# Side-chain changes at the interface of a minibinder and a cupin

The target was a cupin from Streptomycetaceae: MKESDMAARTYGTKEANWQQFADTRIYIGDLADDGVPKSMGAGFACLHPGDVMEWVPSYDEFIVVLTGRFAVDFEGGSVSAGPHEMVWVEQGEPVAFRADGEKVLIAFGTNPPWQTTPETRASAGMFRPLSASPVD

The starting minibinder was: SRSRRAFFRLARKLRRIRRSGKSISDKDLKKLVKEFMEENGDTDEDTLPFILALAKIYLRRLARR

Backbone model:
């Protein structure tokens, strides 16, 4: 049985495809690429206090906080979440992602896969590949 | 937070243009994004296409939502 035919696989931060956002200490690690197209995107992100990622997702996104505290700013307010909490970010809403007072590790899912959209690909110049996990 | 405030100011400006019923050309949108960058003191060559892509996503949402 090929690995691509398996019913389930484990993905961790060590194998993720990490990229740095601009010159910040914000890192996004998509799940390791196994060559199988998927209907959803998924990965991890790590953010540090003082860094901000302004974004307008071209997809719907859910975010689960694993450690630390995560914040999302939007027009008219903000939300903050800790471990065991989730944030839902609506497609097309201008937001700012940040750590809330401490380093944060999150997991996320998107529909469709976030890096396959044309507008997100147009933003690719803001992301720089890393050779090793920034969280392991 | 200066960057965040400027970013949401750009978003509000785009919303106002859309509510007025006007379309915005790519040239005019680039001009608005360049003004945002100047406001932030941002000279990074990658910032223009980045913010422009985000602005287009938002304008699309505003058109039918």
């Amino acid at each position: 049985m090929k690995e691509s035919d398996m019913a389930a696989r484990t993905y961790g931060t060590k194998e993720a495809n990490w990229q740095q956002f601009a010159d910040t200490r914000i890192y996004i690690g998509d799940l390791a690429d196994d060559g199988v197209p998927k209907s959803m995107g998924a990965g991890f992100a790590c953010l540090h206090p003082g860094d901000v990622m302004e974004w307008v997702p071209s997809y719907d996104e859910f975010i689960v906080v694993l450690t630390g505290r995560f914040a999302v700013d939007f027009e008219g307010g903000s939300v903050s979440a800790g471990p065991h909490e989730m944030v839902w970010v609506e497609q097309g809403e201008p937001v700012a992602f940040r750590a809330d007072g401490e380093k944060v590790l999150i997991a996320f899912g998107t529909n469709p896969p976030w890096q396959t959209t044309p507008e997100t690909r147009a933003s690719a110049g803001m992301f720089r590949p890393l050779s090793a996990s920034p969280v392991d | 937070s200066r960057s965040r405030r400027a970013f949401f100011r750009l978003a509000r400006k785009l919303r106002r243009i859309r509510r007025s019923g006007k379309s915005i050309s790519d040239k005019d949108l680039k001009k608005l994004v360049k003004e945002f960058m100047e406001e932030n003191g941002d000279t990074d060559e990658d910032t223009l296409p980045f913010i422009l892509a985000l602005a287009k996503i938002y304008l699309r949402r505003l058109a039918r939502r």

Every statement about binding here rests on a computed assessment of a predicted structure, and nothing was measured.

## Helix 3 and the N-terminal loop

The first variant combined L54M and K56Q, and its modelled interaction was about as strong as that of the parent, the best design so far. In binder helix 3, Leu54 had packed against target Trp55 and Val56; methionine, also hydrophobic but more flexible, kept both and reached Glu119. Binder position 56 made no lasting contact as either lysine or glutamine. Elsewhere, the salt bridge to target Asp73 passed from binder Arg4 to Arg5. The starting design remained the parent.

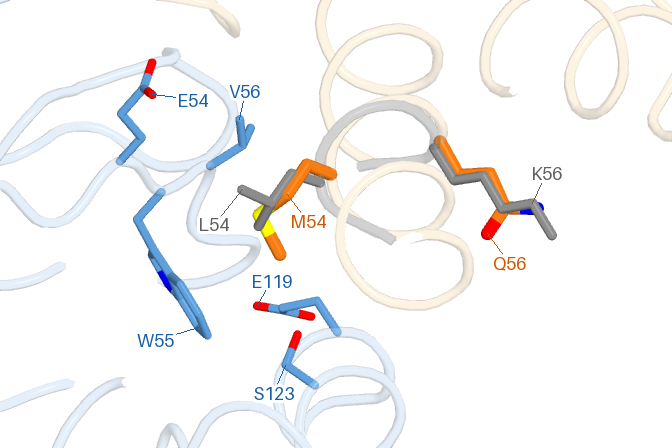
L54M and K56Q near target Trp55, Val56 and Glu119, with old side chains in gray, new ones in orange and target residues in blue. In every panel, a dashed line is a polar contact in that particular model; the text goes by what most predictions agree on, which may be fewer bonds.

With R4M and R15Y, the modelled interaction became far weaker. Arg4, in the binder's N-terminal loop, had rested on target Val52 and Ala96 and paired with Asp73, while Arg15 in helix 1 had paired with target Glu75. The variant could not be placed reliably. Removing two positive charges opposite acidic residues was a plausible cause, although their effects were not separated.

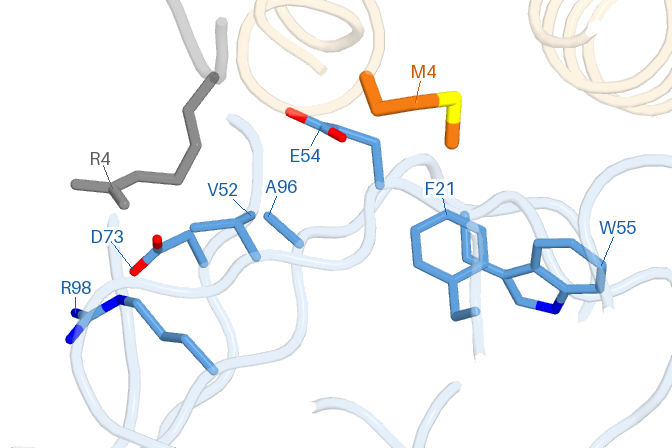
R4M, laid onto the parent's pose, beside target Val52, Asp73, Ala96 and Arg98.

R4W together with R61F left the predicted strength essentially unchanged. Binder Trp4 lay against target Val52, Asp73 and Ala96, giving up a salt bridge but also removing a positive charge near target Arg98. In helix 3, Phe61 exchanged the arginine's salt bridge to target Glu93 and hydrogen bond to the Gln91 backbone for packing against Ser58 and Gln91, while still touching Gly92. Binder Arg65 took over the pairing with Glu93, perhaps compensating. Neither change was kept.

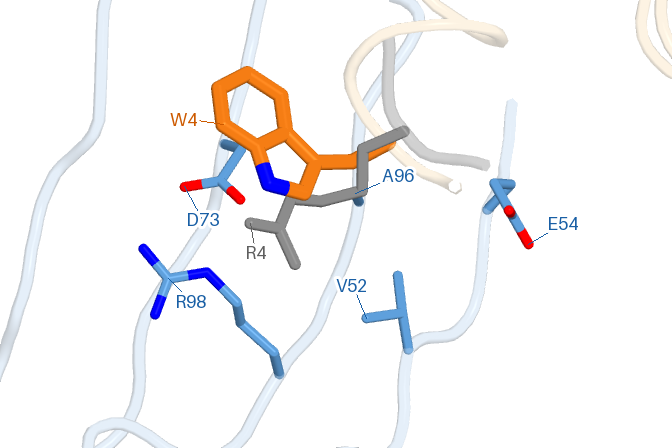
R4W among target Val52, Asp73, Ala96 and Arg98.

Pairing R4H with A53K greatly weakened the modelled interaction. Histidine, shorter and usually neutral, was unlikely to reproduce the arginine's salt bridge to target Asp73. Ala53 in helix 3 had only grazed target Glu119, Ala122 and Ser123, and lysine may have been too long for that space. No dependable binding geometry emerged to distinguish these explanations.

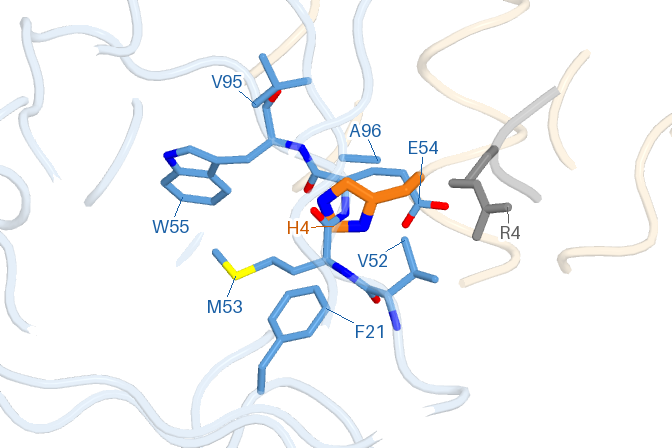
R4H, superimposed on the parent's pose, near target Val52, Glu54 and Ala96.

## Packing along the helices and loop

The variant carrying P49L and L54V, both in helix 3, was predicted to interact much more weakly. Binder Pro49 had only brushed target Ala122, whereas Leu54 had sat against target Trp55 and Val56. The variant's position was uncertain, but the shorter, β-branched valine might have filled that hydrophobic patch poorly, and replacing proline might have altered the local backbone.

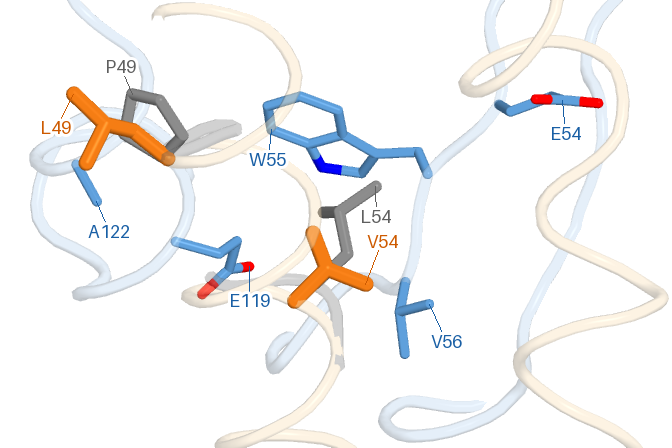
L54V and P49L with target Trp55, Val56, Glu119 and Ala122.

F7L and R12K in helix 1 produced a weaker modelled interaction. Binder Phe7 had packed against target Glu54 and Pro94, and binder Arg12 had formed a salt bridge with target Glu75. Although hydrophobicity and charge were preserved, no reliable arrangement was found, suggesting that the shape or reach of at least one original side chain mattered.

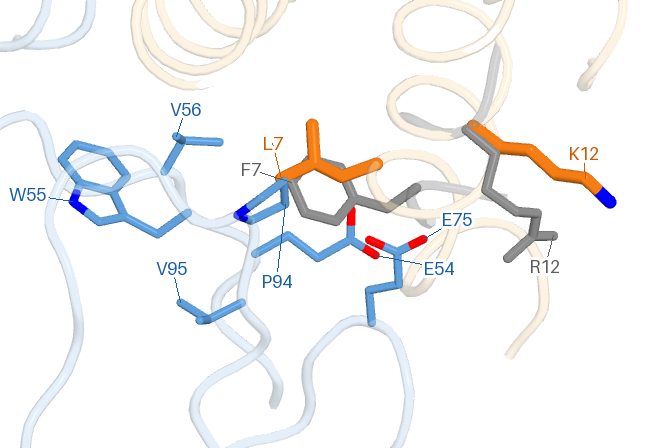
F7L and R12K facing target Glu54, Glu75 and Pro94.

R4P alone made little difference to the modelled interaction and was not retained. Proline held none of the arginine's contacts, but the backbone of binder Ala6 and Phe7 gained hydrogen bonds to target Glu54, possibly offsetting the loss. Arg4 thus appeared replaceable, which cast suspicion on R15Y and A53K in the earlier pairs without establishing either as the cause.

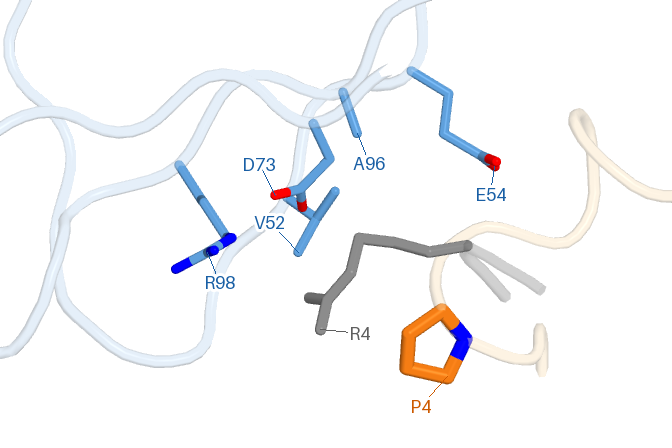
R4P beside target Val52, Glu54, Asp73 and Ala96.

## The aromatic contacts and their neighbors

When F50D and I57V were introduced into helix 3, the modelled interaction weakened sharply. Binder Phe50 had nestled among target Phe21, Trp55, Ser123 and Met126, and binder Ile57 had touched target Val56, Ser58 and Glu119. The variant had no trustworthy placement. A carboxylate would probably be costly to bury in the largely nonpolar site of Phe50, though the smaller valine could also have lost packing.

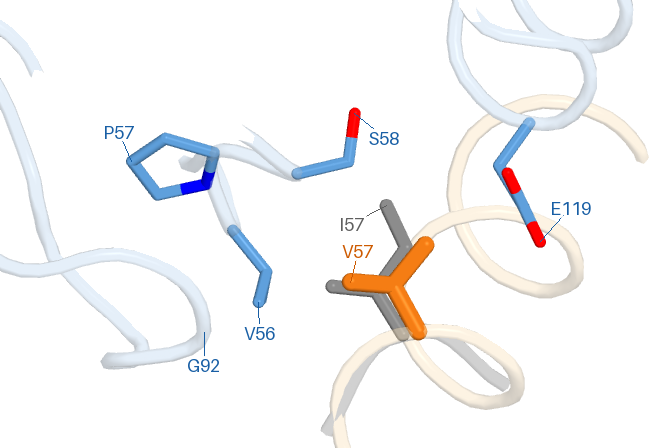
I57V, overlaid on the parent's pose, with target Val56, Ser58 and Glu119.

The single change A53F made the predicted interaction weaker. Where alanine had lightly touched target Glu119, Ala122 and Ser123, phenylalanine yielded no well-defined complex. The sparse contact at this position may have reflected a narrow gap with little room for a ring.

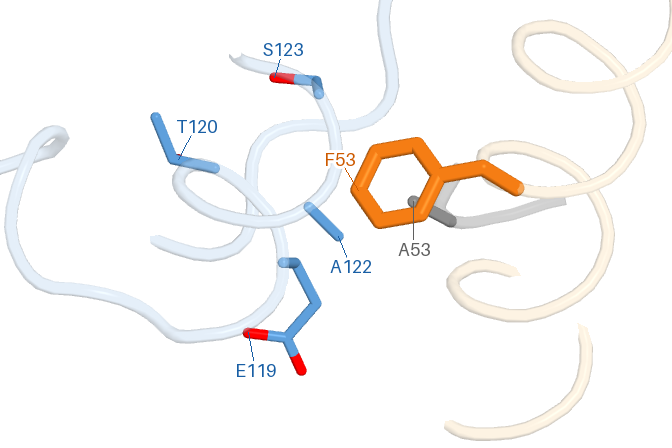
A53F opposite target Glu119, Ala122 and Ser123.

F8L, in helix 1, weakened the modelled interaction. Binder Phe8 had spread across target Asp73, Phe74, Pro94, Val95 and Ala96, a surface formed mostly by strands. With leucine, the binder's placement became doubtful, perhaps because a smaller, branched side chain could not cover that surface as a flat ring did.

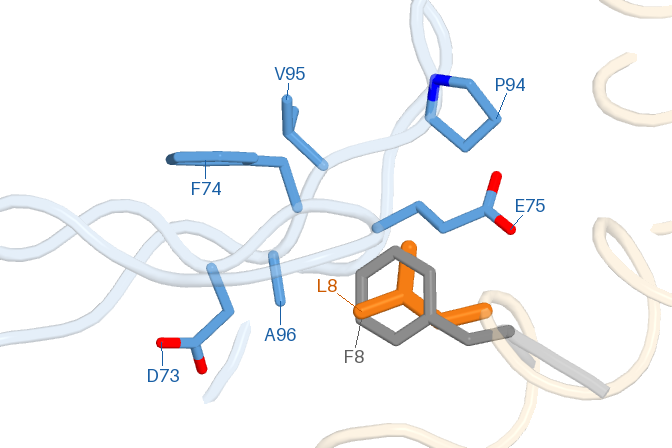
F8L against target Asp73, Phe74, Pro94, Val95 and Ala96.

Combining A53K with R60F gave a far weaker modelled interaction. Arg60 in helix 3 had formed a salt bridge with target Glu119, which phenylalanine could not make, and the variant's orientation was unresolved despite the new lysine nearby. Every variant that enlarged binder Ala53 had fared poorly, consistent with crowding, although lysine had not been tested alone.

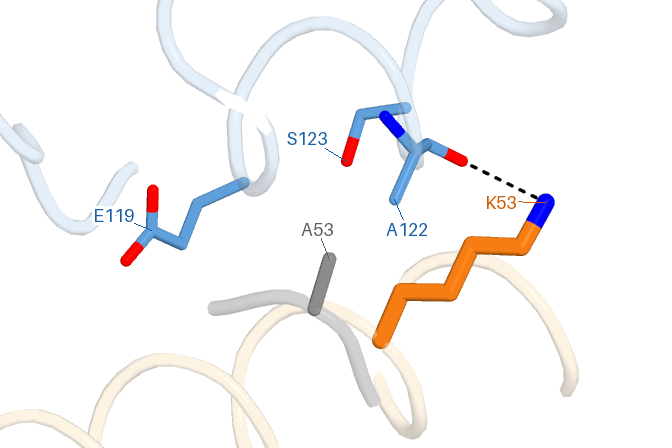
A53K beside target Glu119, Ala122 and Ser123.

With F50Y, the modelled interaction grew stronger. Binder Tyr50 preserved the ring's packing against target Phe21, Trp55, Ser123 and Met126 and added a hydrogen bond to the backbone of target Glu54. The site therefore seemed to suit an aromatic ring with a polar tip, which could satisfy a backbone group without surrendering nonpolar contact. Binder Arg61 lost its hydrogen bond to target Gln91, while binder Leu54 gained contact with target Glu119. This variant became the parent.

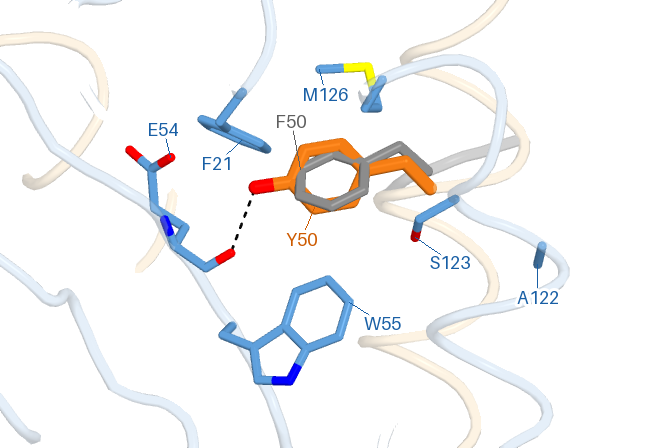
F50Y among target Phe21, Glu54, Trp55, Ser123 and Met126.

## The start of helix 1 and the target's strands

A6G and L54M, made on the Tyr50 parent, strengthened the modelled interaction greatly. Binder Ala6 had made no persistent contact, whereas Gly6 and its neighbor Phe7 both formed backbone hydrogen bonds to target Glu54, and Phe7 also reached target Val56. Binder Met54 kept the leucine's packing against target Trp55 and Val56 but not Glu119, and binder Arg4 left target Asp73, Ala96 and Arg98.

Glycine may have let the start of the helix approach more closely, and L54M had earlier made little difference alongside K56Q. However, A6G was not isolated, and similar hydrogen bonds had appeared with R4P without benefit, so the contacts did not fully explain the gain. Both changes were carried into the new parent.

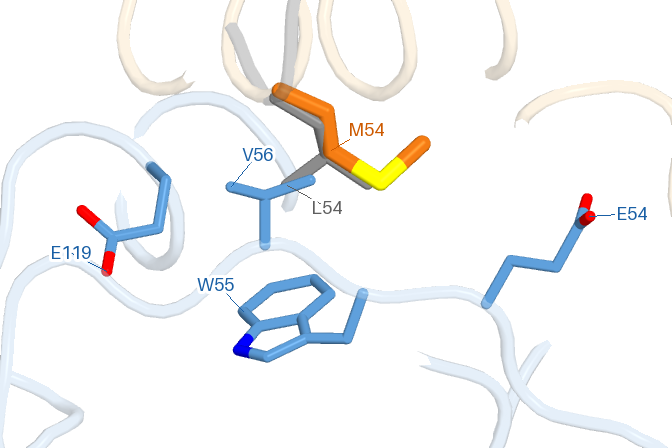
L54M near target Glu54, Trp55, Val56 and Glu119.

Introducing F8Y left the modelled interaction weaker than that of this parent. Binder Tyr8 still lay against target Phe74 and Pro94, touched Glu75 and hydrogen-bonded to the backbones of Glu75 and Pro94, but it lost the phenylalanine's contacts with Asp73, Val95 and Ala96. The salt bridge between binder Arg12 and target Glu75 also disappeared. Accommodating the hydroxyl may have shifted the ring, at a cost that the new hydrogen bonds did not repay.

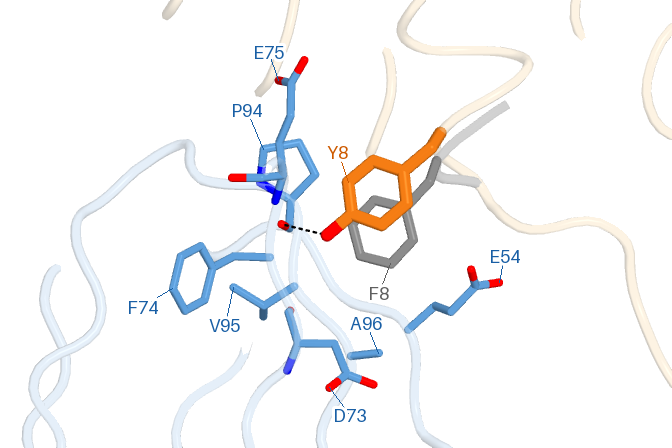
F8Y with target Asp73, Phe74, Glu75, Pro94 and Ala96.

For R5P combined with F7Y, the predicted interaction was much weaker. Arg5 in the binder's loop had paired with target Asp73, albeit close to the like-charged Arg98; proline merely skimmed target Glu54. Binder Tyr7 packed against target Glu54, Trp55 and Pro94 but lacked the backbone hydrogen bond to Glu54 and the Val56 contact made by Phe7. Either the lost charge pair or the altered seating of helix 1 could have been responsible.

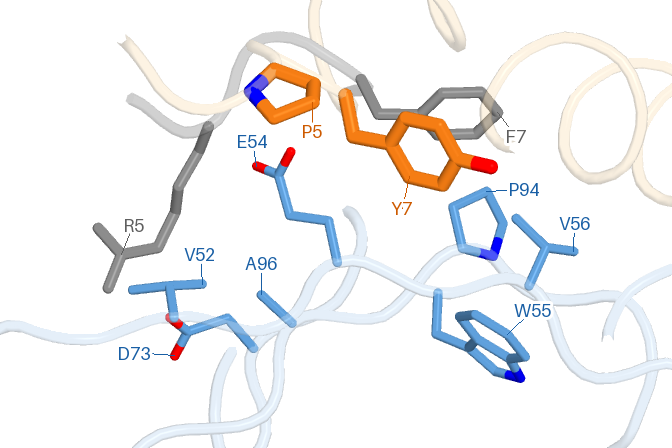
F7Y and R5P near target Glu54, Trp55, Val56, Asp73 and Pro94.

F8Q caused a large drop in the strength of the modelled interaction. Glutamine abandoned the ring's whole patch around target Phe74 and Pro94, making only glancing contact with target Glu54, and binder Arg12 again lost its pairing with target Glu75. Together with the leucine and tyrosine variants, this suggested that the patch favored a side chain both aromatic and nonpolar.

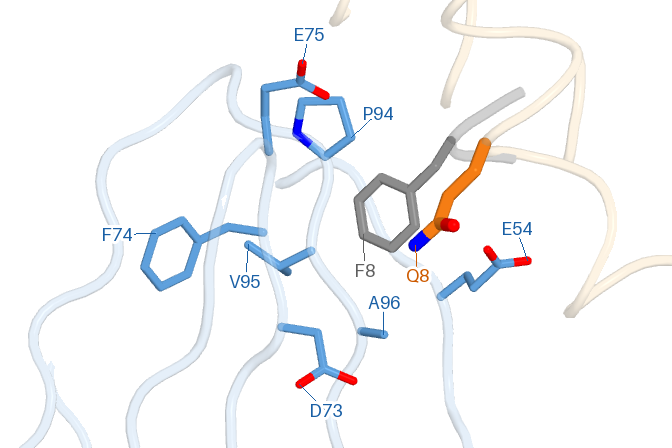
F8Q with target Glu54, Phe74, Glu75 and Pro94.

## The interface as a whole

The best design carried A6G, F50Y and L54M, and its confidently modelled interaction was far stronger than that of the starting minibinder.

Its sequence was: SRSRRGFFRLARKLRRIRRSGKSISDKDLKKLVKEFMEENGDTDEDTLPYILAMAKIYLRRLARR

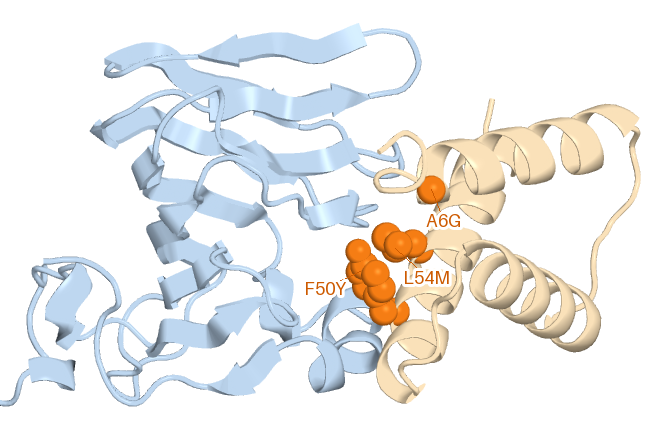
The final complex, with the target in pale blue, the binder in pale orange and the side chains that differ from the start as orange spheres.

The predictions favored a binder with two distinct aromatic anchors: phenylalanine at position 8, across the target surface around Phe74 and Pro94, and tyrosine at position 50, among target Phe21, Trp55 and Met126 and bonded to the Glu54 backbone. They also favored binder Gly6 and Met54 as a pair, with the start of helix 1 hydrogen-bonded to target Glu54. Binder Phe7, Met54, Ile57 and Tyr58 supplied hydrophobic packing over target Trp55, Val56 and Pro94. Around them, binder Arg5, Arg12, Arg15 and Arg61 met target Asp73, Glu75 and Glu93, although their individual contributions were not established and Arg61, like Arg4, appeared replaceable.

The predictions disfavored leucine, tyrosine or glutamine at binder position 8 and a bulky residue in place of Ala53. On the less certain evidence of paired changes, they also argued against an acid at position 50, valine at positions 54 or 57, and replacing Phe7 or the arginines at positions 5, 12 and 15.